# Nanobody substitutions at the surface of a YdhG-like protein

The target was a bacterial YdhG-like domain-containing protein.

Target sequence: MQNRRSKAAKAEPGPDVQEVIQGLEEPRRGLMTLLRDLALPLPGVDERNLYDGFCRHWTPAYYLNDRQLCHIHNFRAGLRASMFVGVATLEPIILDSDLVSAEVRNLLAQTSPGRGTKQFKLSIETEEDVQAFHNLVLVKWEYEKARLG

Starting nanobody: EVQLLESGGGEVQPGGSLRLSCAASGFTFGNPLMSWYRQAPGKQREWVSTIRPGGLTRYAESVKGRFTISRDNAKNTLYLQMSSLRAEDTAVYYCARNWFWLPPPPGGDRFAVWGQGTLVTVKP

In silico complex, binder last:
Amino acid sequence: MQNRRSKAAKAEPGPDVQEVIQGLEEPRRGLMTLLRDLALPLPGVDERNLYDGFCRHWTPAYYLNDRQLCHIHNFRAGLRASMFVGVATLEPIILDSDLVSAEVRNLLAQTSPGRGTKQFKLSIETEEDVQAFHNLVLVKWEYEKARLG
Amino acid sequence: EVQLLESGGGEVQPGGSLRLSCAASGFTFGNPLMSWYRQAPGKQREWVSTIRPGGLTRYAESVKGRFTISRDNAKNTLYLQMSSLRAEDTAVYYCARNWFWLPPPPGGDRFAVWGQGTLVTVKP
């Protein structure tokens, strides 16, 4: 219930994620395609296209059951991948993981929490950015999968 | 910019051993998953092994127990120690910067960045 988009995202019918991707220009189309193609093969992951009423954008989002793993915005300034990180729960696991670079650890440490949760944000400009973010998705996916078990 | 350069291939008798190396440049080596693939004459390229930045490994069933993947992040080098080699191991071996921790889905290798390969020939 901590997902800020759960109720607002159902306000309007909208495009599927492939339509969102086809509307992007390169290099964003390629980068978004790669993010999607890396997340969907993870067991149990499904894709939703949620409307963010504050940003007035359709945001592809990836879930394991009812737990959001990540969501993607296409802002004027660039493509941004986001993940909600519980400070008492997921953050220590991310900081201890061998999948997470020092650069990402530093960015997460600088992110201010709201009510015990950080919204980690990473600008996606290169394939290396995609890899760094996908590694976080793997950590969260492992964490959420273990909690289901 | 990304460059992967395999070495260490050659001819070997059945039951023999070889160690392959892959020198990497143009990216932060310690961040990605790294893999070995191989392609036998007339066959499709197949996944062999993958290693996480921290050293956890996975292997194709056909090589499990005979091959060992490792990495040296300080030297930007990926290794494949091969032992108990068989004729069916004859292939060009490719180093890859990989995206998948689990066995890749069909076609998943199209997302990898590849080296030029090194030939391993196991004599009949």

All structures and binding changes described here were computed by a model, not measured.

## The CDR1 and CDR3 loops

The first round paired Asn31Leu in CDR1 with Pro105Asn in CDR3 (numbered sequentially along the chain), and predicted binding was weaker than for the starting nanobody, which remained the baseline. Asn31 had made a backbone hydrogen bond with target Asn135, and Pro105 had rested against target Pro41. The variant could not be placed reliably on the target, and either substitution may have been responsible.

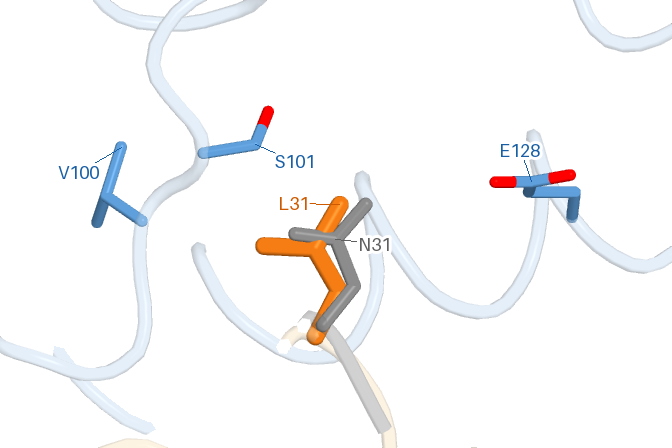
Asn31Leu on the earlier pose, with the old side chain gray, the new one orange, and target Val100, Ser101 and Glu128 blue. Dashes in these pictures mark polar contacts in a single prediction; the description keeps to bonds found in a majority of the models.

Round 2 tried Leu102Phe in CDR3, and computed binding went up. Leucine had contacted target Pro43 and Trp141, whereas phenylalanine lay against target Leu42 and Trp141. Packing also appeared elsewhere: binder Leu33 met target Leu99, binder Trp99 met target His134, and binder Phe100 met target Leu42. The larger ring may have settled the loop better against this nonpolar patch. This variant became the baseline.

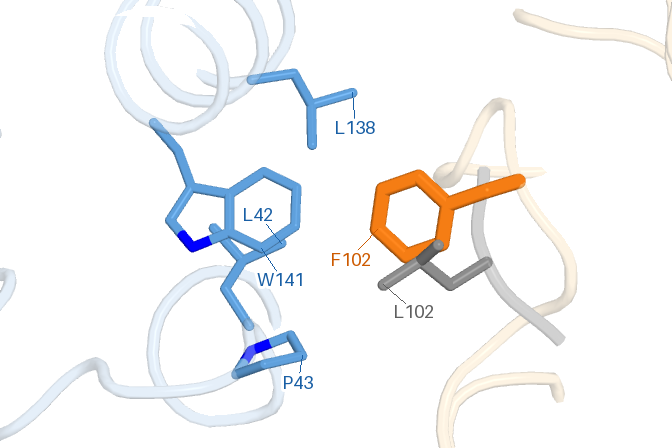
Leu102Phe beside target Leu42, Pro43, Leu138 and Trp141.

With Pro32Leu in CDR1 and Trp99Asp in CDR3, round 3 gave much weaker predicted binding, and neither was kept. Pro32 had only grazed target Gln131, but Trp99 had packed against target Leu34, Leu38, Val130, Gln131 and His134, with a backbone hydrogen bond to the histidine. No dependable pose emerged. A small, charged aspartate on that largely nonpolar helical surface seemed the likelier cause, though it was not tested alone.

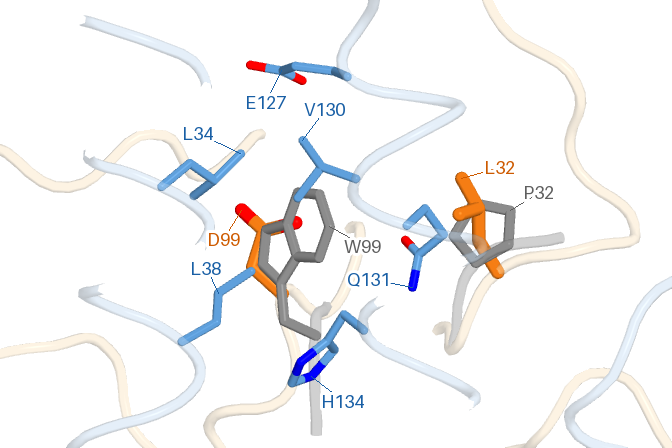
Trp99Asp and Pro32Leu on the earlier pose, with target Leu34, Leu38, Gln131 and His134.

## Around target Asp98 and Leu99

Round 4 introduced Arg52Tyr in CDR2, and computed binding fell sharply. Arg52 had lain against target Asp98 and Leu99 and formed a salt bridge with the aspartate. The model could not position the variant with confidence, but a neutral tyrosine would have been unable to preserve that charge pairing. The baseline kept its arginine.

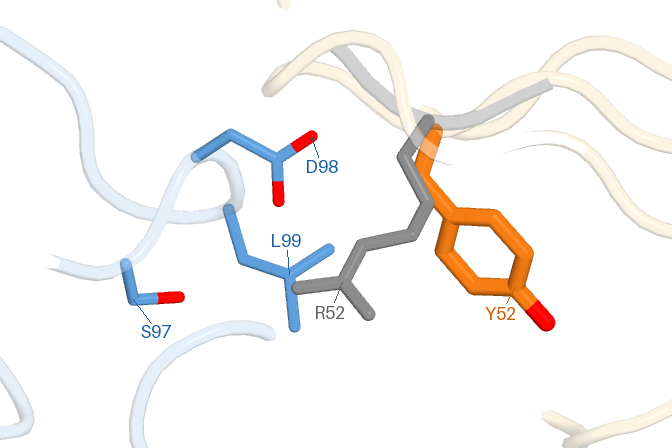
Arg52Tyr on the earlier pose, near target Ser97, Asp98 and Leu99.

Arg52Glu, in round 5, also made predicted binding much weaker and was discarded. Here the positive partner of target Asp98 became negative, which would be expected to turn attraction into repulsion. That remained an inference, since the variant had no trustworthy pose.

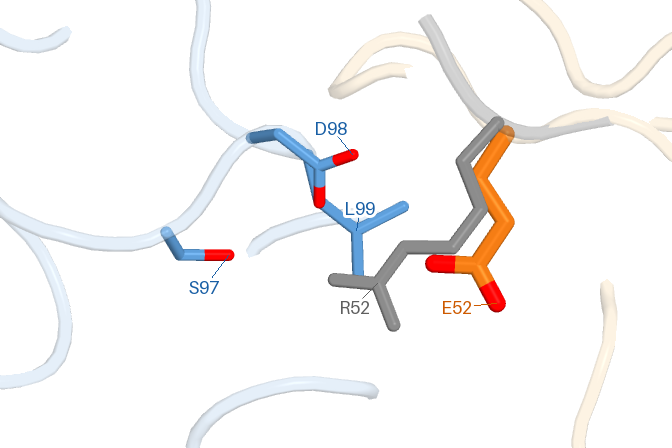
Arg52Glu on the earlier pose, near target Ser97, Asp98 and Leu99.

Round 6 combined Leu33Arg in CDR1 with Arg97Gln in CDR3. Computed binding went down steeply, leaving the baseline unchanged. Leu33 had packed against target Leu99, and Arg97 had formed a salt bridge with target Glu127. One substitution put a charge at a hydrophobic contact, while the other took a charge out of an ion pair. Either could explain why no convincing complex was found.

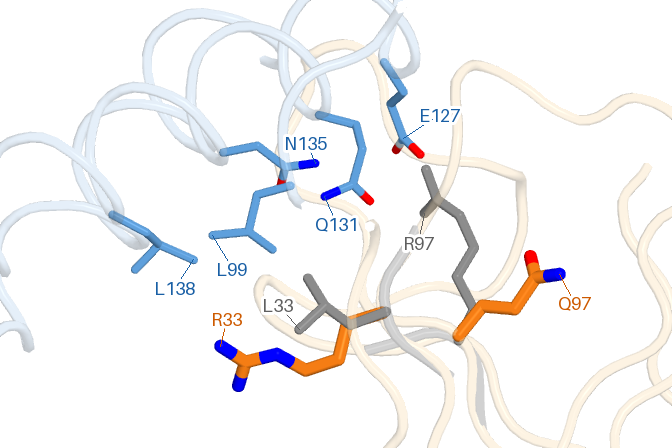
Leu33Arg and Arg97Gln on the earlier pose, with target Leu99, Glu127 and Gln131.

In round 7, Pro32Ala in CDR1 and Leu56Ser in CDR2 made predicted binding much stronger. Alanine, like proline before it, only brushed target Gln131. Leu56 had packed against target Asp98 and made a backbone hydrogen bond with it; serine kept that bond and exchanged the packing for a further hydrogen bond. Elsewhere, binder Arg52 gained a salt bridge with target Glu142, while binder Phe102 lost its contact with target Trp141.

A small hydroxyl plausibly suited the carboxylate better than a greasy side chain did, but removing the proline may also have let CDR1 adjust. Their contributions could not be separated, and both joined Phe102 in the new baseline.

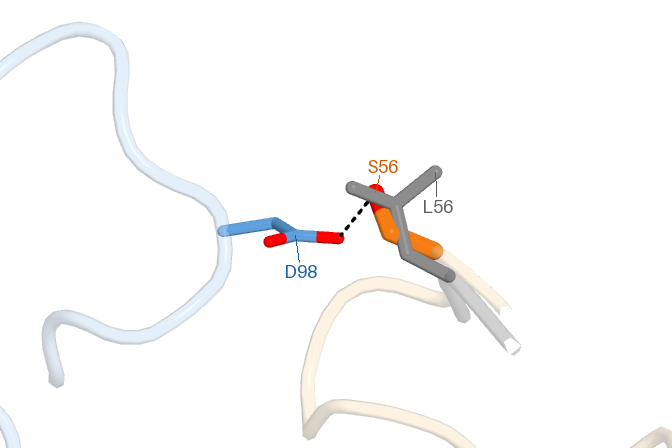
Leu56Ser beside target Asp98.

## The target's helical face and neighboring loop

Round 8 placed Trp99Lys and Trp101His in CDR3, and computed binding dropped far below the baseline. Trp99 had covered target Leu34, Leu38, Glu127, Gln131 and His134, whereas Trp101 had scarcely reached target Glu142. The variant had no reliable pose and was set aside. A slender, charged lysine was probably a poor replacement for the broad indole ring, although the histidine may have contributed.

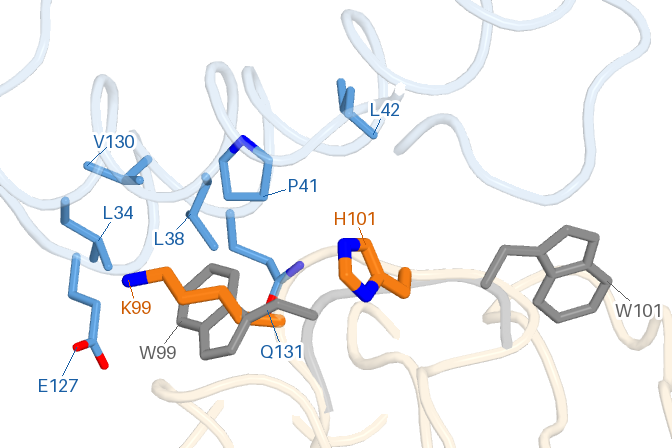
Trp99Lys and Trp101His on the earlier pose, with target Leu34, Leu38, Pro41, Leu42 and Glu127.

Asn31Ser in CDR1 and Pro53Arg in CDR2 followed in round 9, with much weaker predicted binding. Asn31 had shared a backbone hydrogen bond with target Asn135, and Pro53 had sat against target Leu99. The new contacts could not be established. Trading a compact, rigid proline for a long, charged residue may have disturbed both packing and loop shape, but its effect was not isolated. Neither substitution was retained.

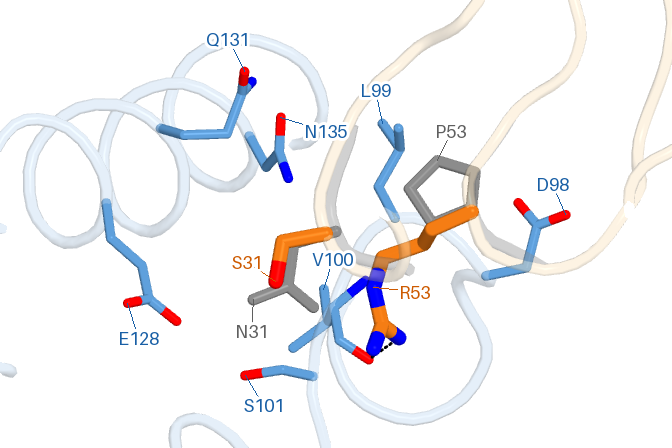
Pro53Arg and Asn31Ser with target Asp98, Leu99, Gln131 and Asn135.

Round 10 tested Gly54Pro in CDR2 with Arg110Met in CDR3, and computed binding went down heavily. The backbone of Gly54 had hydrogen-bonded to that of target Asp98, while Arg110 had made only glancing contact with target Asp37. Proline lacks an amide hydrogen and cannot adopt many conformations open to glycine, so a distorted CDR2 was a reasonable suspicion. No firm pose was available to check it, and the baseline stood.

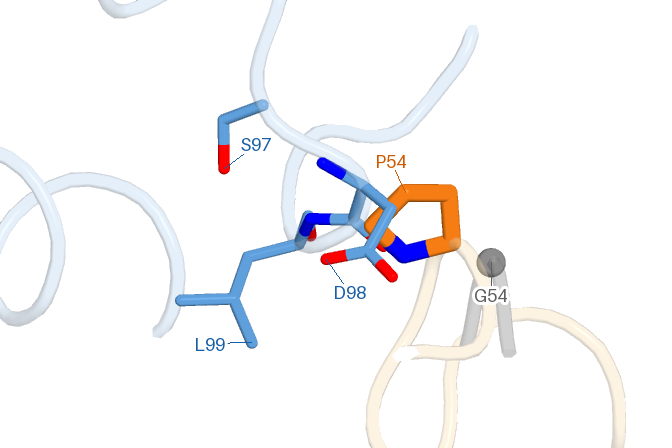
Gly54Pro on the earlier pose, beside target Ser97, Asp98 and Leu99.

Round 11 applied Arg52Tyr to the current baseline, and predicted binding was again much weaker. The arginine had formed salt bridges with target Asp98 and Glu142; the tyrosine instead lay against target Leu34 in a shifted pose. Binder Gly55 and Ser56 also lost their backbone hydrogen bonds with target Asp98. This suggested that Arg52, which was kept, helped hold the rest of CDR2 in position.

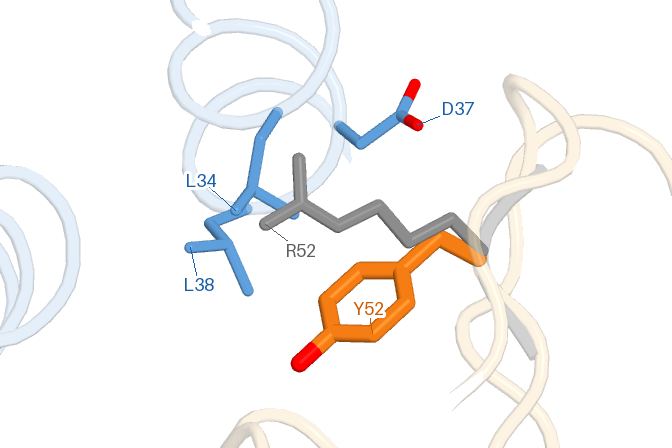
Arg52Tyr with the old binder laid onto the new pose, near target Leu34, Asp37 and Leu38.

Gly54Tyr and Arg97Ala came together in round 12 and produced a large fall in computed binding. Tyrosine added bulk where glycine had bonded to the backbone of target Asp98. Alanine removed the side chain that had made a salt bridge with target Glu127 and a hydrogen bond with target Gln131. With two plausible causes and an uncertain pose, the loss could not be assigned. Both were dropped.

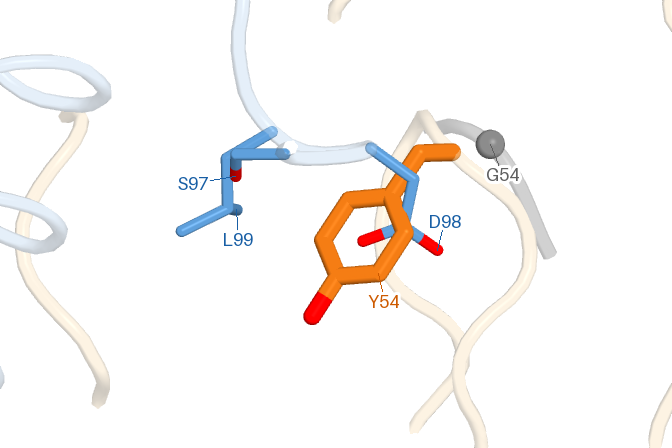
Gly54Tyr on the earlier pose, beside target Ser97, Asp98 and Leu99.

Round 13 brought Ser56Asn and Trp99Arg, for which predicted binding was far weaker, so the baseline held. Ser56 had hydrogen-bonded with target Asp98, and Trp99 had spread across the target's helices. The model settled on no clear arrangement for the variant. Like aspartate and lysine, arginine may have been too polar to replace the tryptophan, though each of those variants carried a second substitution.

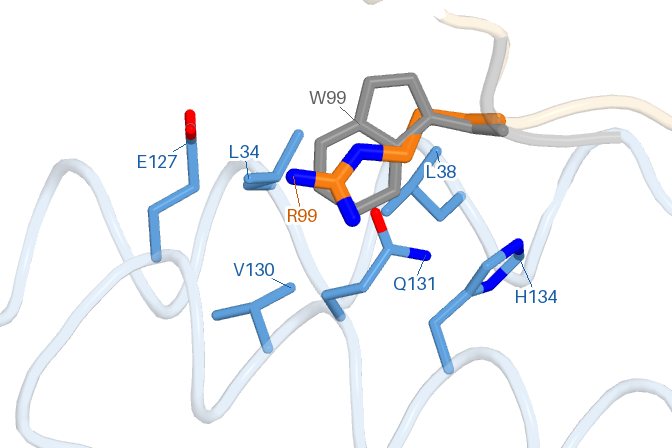
Trp99Arg on the earlier pose, with target Leu34, Leu38, Glu127 and His134.

## Binder position 52 and the interface rim

In round 14, Asn31Ser with Arg52Ser lowered computed binding, and the pair was not adopted. The nanobody took up a different pose. Binder residue 31 went from a backbone hydrogen bond with target Asn135 to packing against target Pro41. Binder residue 52 gave up its salt bridges with target Asp98 and Glu142 for a faint contact with target Asp37.

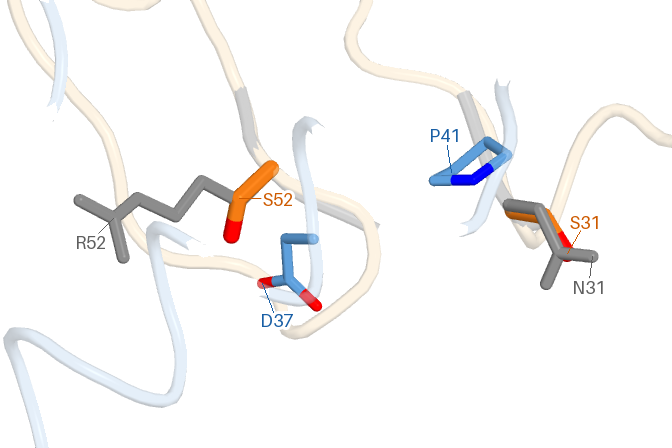
Arg52Ser and Asn31Ser with the old binder laid onto the new pose, near target Asp37 and Pro41.

Round 15 made the single substitution Arg52Met, and predicted binding was weaker than the baseline. The pose changed, with methionine against target Leu34 and Asp37 instead of Asp98 and Leu99. Methionine is long and flexible like arginine but uncharged, so those qualities alone appeared insufficient. It was not carried forward.

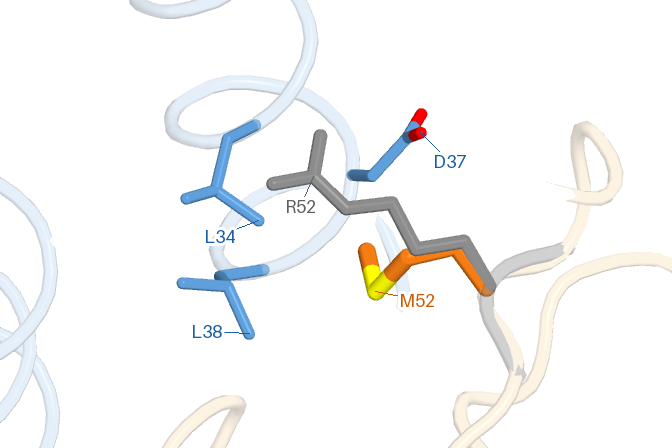
Arg52Met with the old binder laid onto the new pose, near target Leu34, Asp37 and Leu38.

When round 16 tried Arg52Ser alone, computed binding went down. The salt bridges were gone, the pose differed, and the serine only skimmed target Asp37. This substitution was therefore enough to produce the kind of loss seen in round 14, without Asn31Ser. Arg52 stayed, its positive charge being the simplest explanation for its advantage over tyrosine, glutamate, methionine and serine.

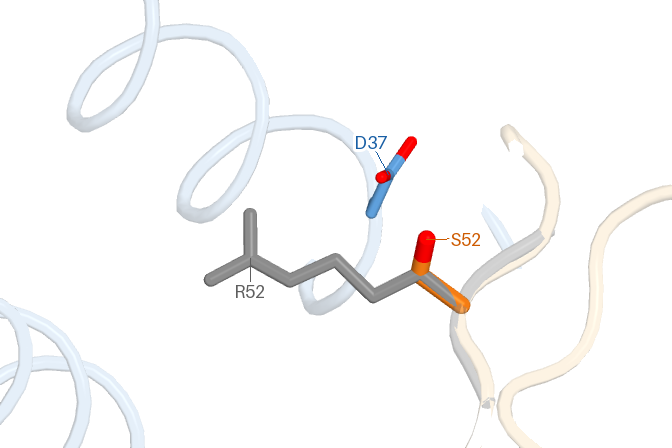
Arg52Ser with the old binder laid onto the new pose, near target Asp37.

Round 17 joined Phe27Arg in CDR1 to Pro105Val in CDR3, and predicted binding became much weaker. Phe27 had lightly touched target Glu128 and Pro105 had rested on target Pro41, but neither replacement held a consistent contact. Binder Arg52 lost its salt bridge with target Glu142, and binder Gly55 and Ser56 lost their backbone hydrogen bonds with target Asp98. Binder Glu1 also came near the like-charged target Glu127.

Binder Asn31 gained a hydrogen bond with target Ser101 and packing against target Gln131, apparently too little to compensate. The effects had spread well beyond the substituted sites, and neither substitution was kept.

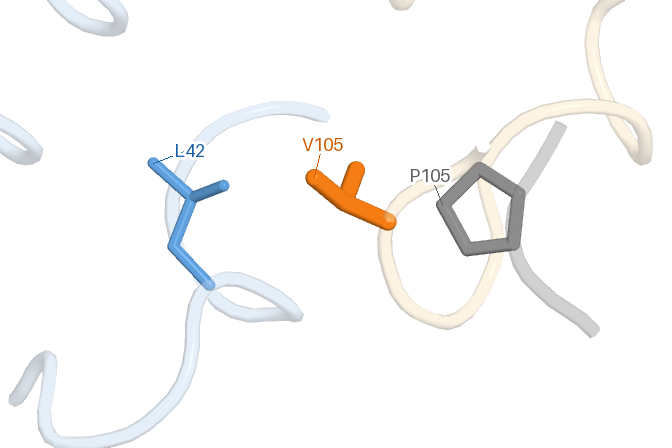
Pro105Val with the old binder laid onto the new pose, near target Leu42.

## The interface as a whole

The best design was the baseline from round 7, carrying Pro32Ala, Leu56Ser and Leu102Phe. Its predicted binding was much stronger than that of the starting nanobody, and its interface was modelled with confidence.

Final nanobody: EVQLLESGGGEVQPGGSLRLSCAASGFTFGNALMSWYRQAPGKQREWVSTIRPGGSTRYAESVKGRFTISRDNAKNTLYLQMSSLRAEDTAVYYCARNWFWFPPPPGGDRFAVWGQGTLVTVKP

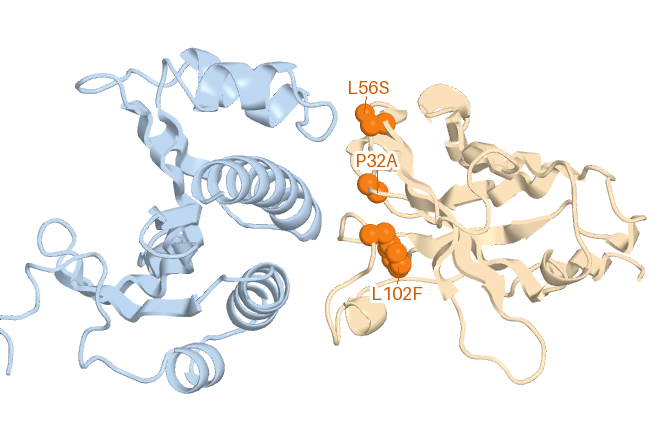
The final complex, with the target pale blue, the binder pale orange, and side chains that differ from the start as orange spheres.

The predictions favored a binder that engaged two regions of this target. At the loop bearing target Asp98, they favored arginine at binder position 52, reaching both that aspartate and target Glu142. This was the best-supported preference, because every replacement tested alone weakened predicted binding. Small binder residues, Gly54, Gly55 and Ser56, supplied hydrogen bonds to the same aspartate, while binder Leu33 and Pro53 gave target Leu99 nonpolar partners.

On the helices, the favored design laid the aromatic Trp99, Phe100 and Phe111 around target Leu38, with binder Arg97 pairing with target Glu127. At the edges, binder Thr28 and Asn31 hydrogen-bonded with target Glu128 and Asn135, respectively, and binder Pro105 met target Pro41. Phenylalanine was preferred to leucine at binder position 102, although it was not among the final design's main contacts.

The predictions argued against removing or reversing the charge at binder position 52. Less certainly, because the substitutions came in pairs, they also disfavored charged side chains at binder positions 33, 53 and 99, proline or a bulky ring in place of Gly54, and the loss of Arg97 or Pro105.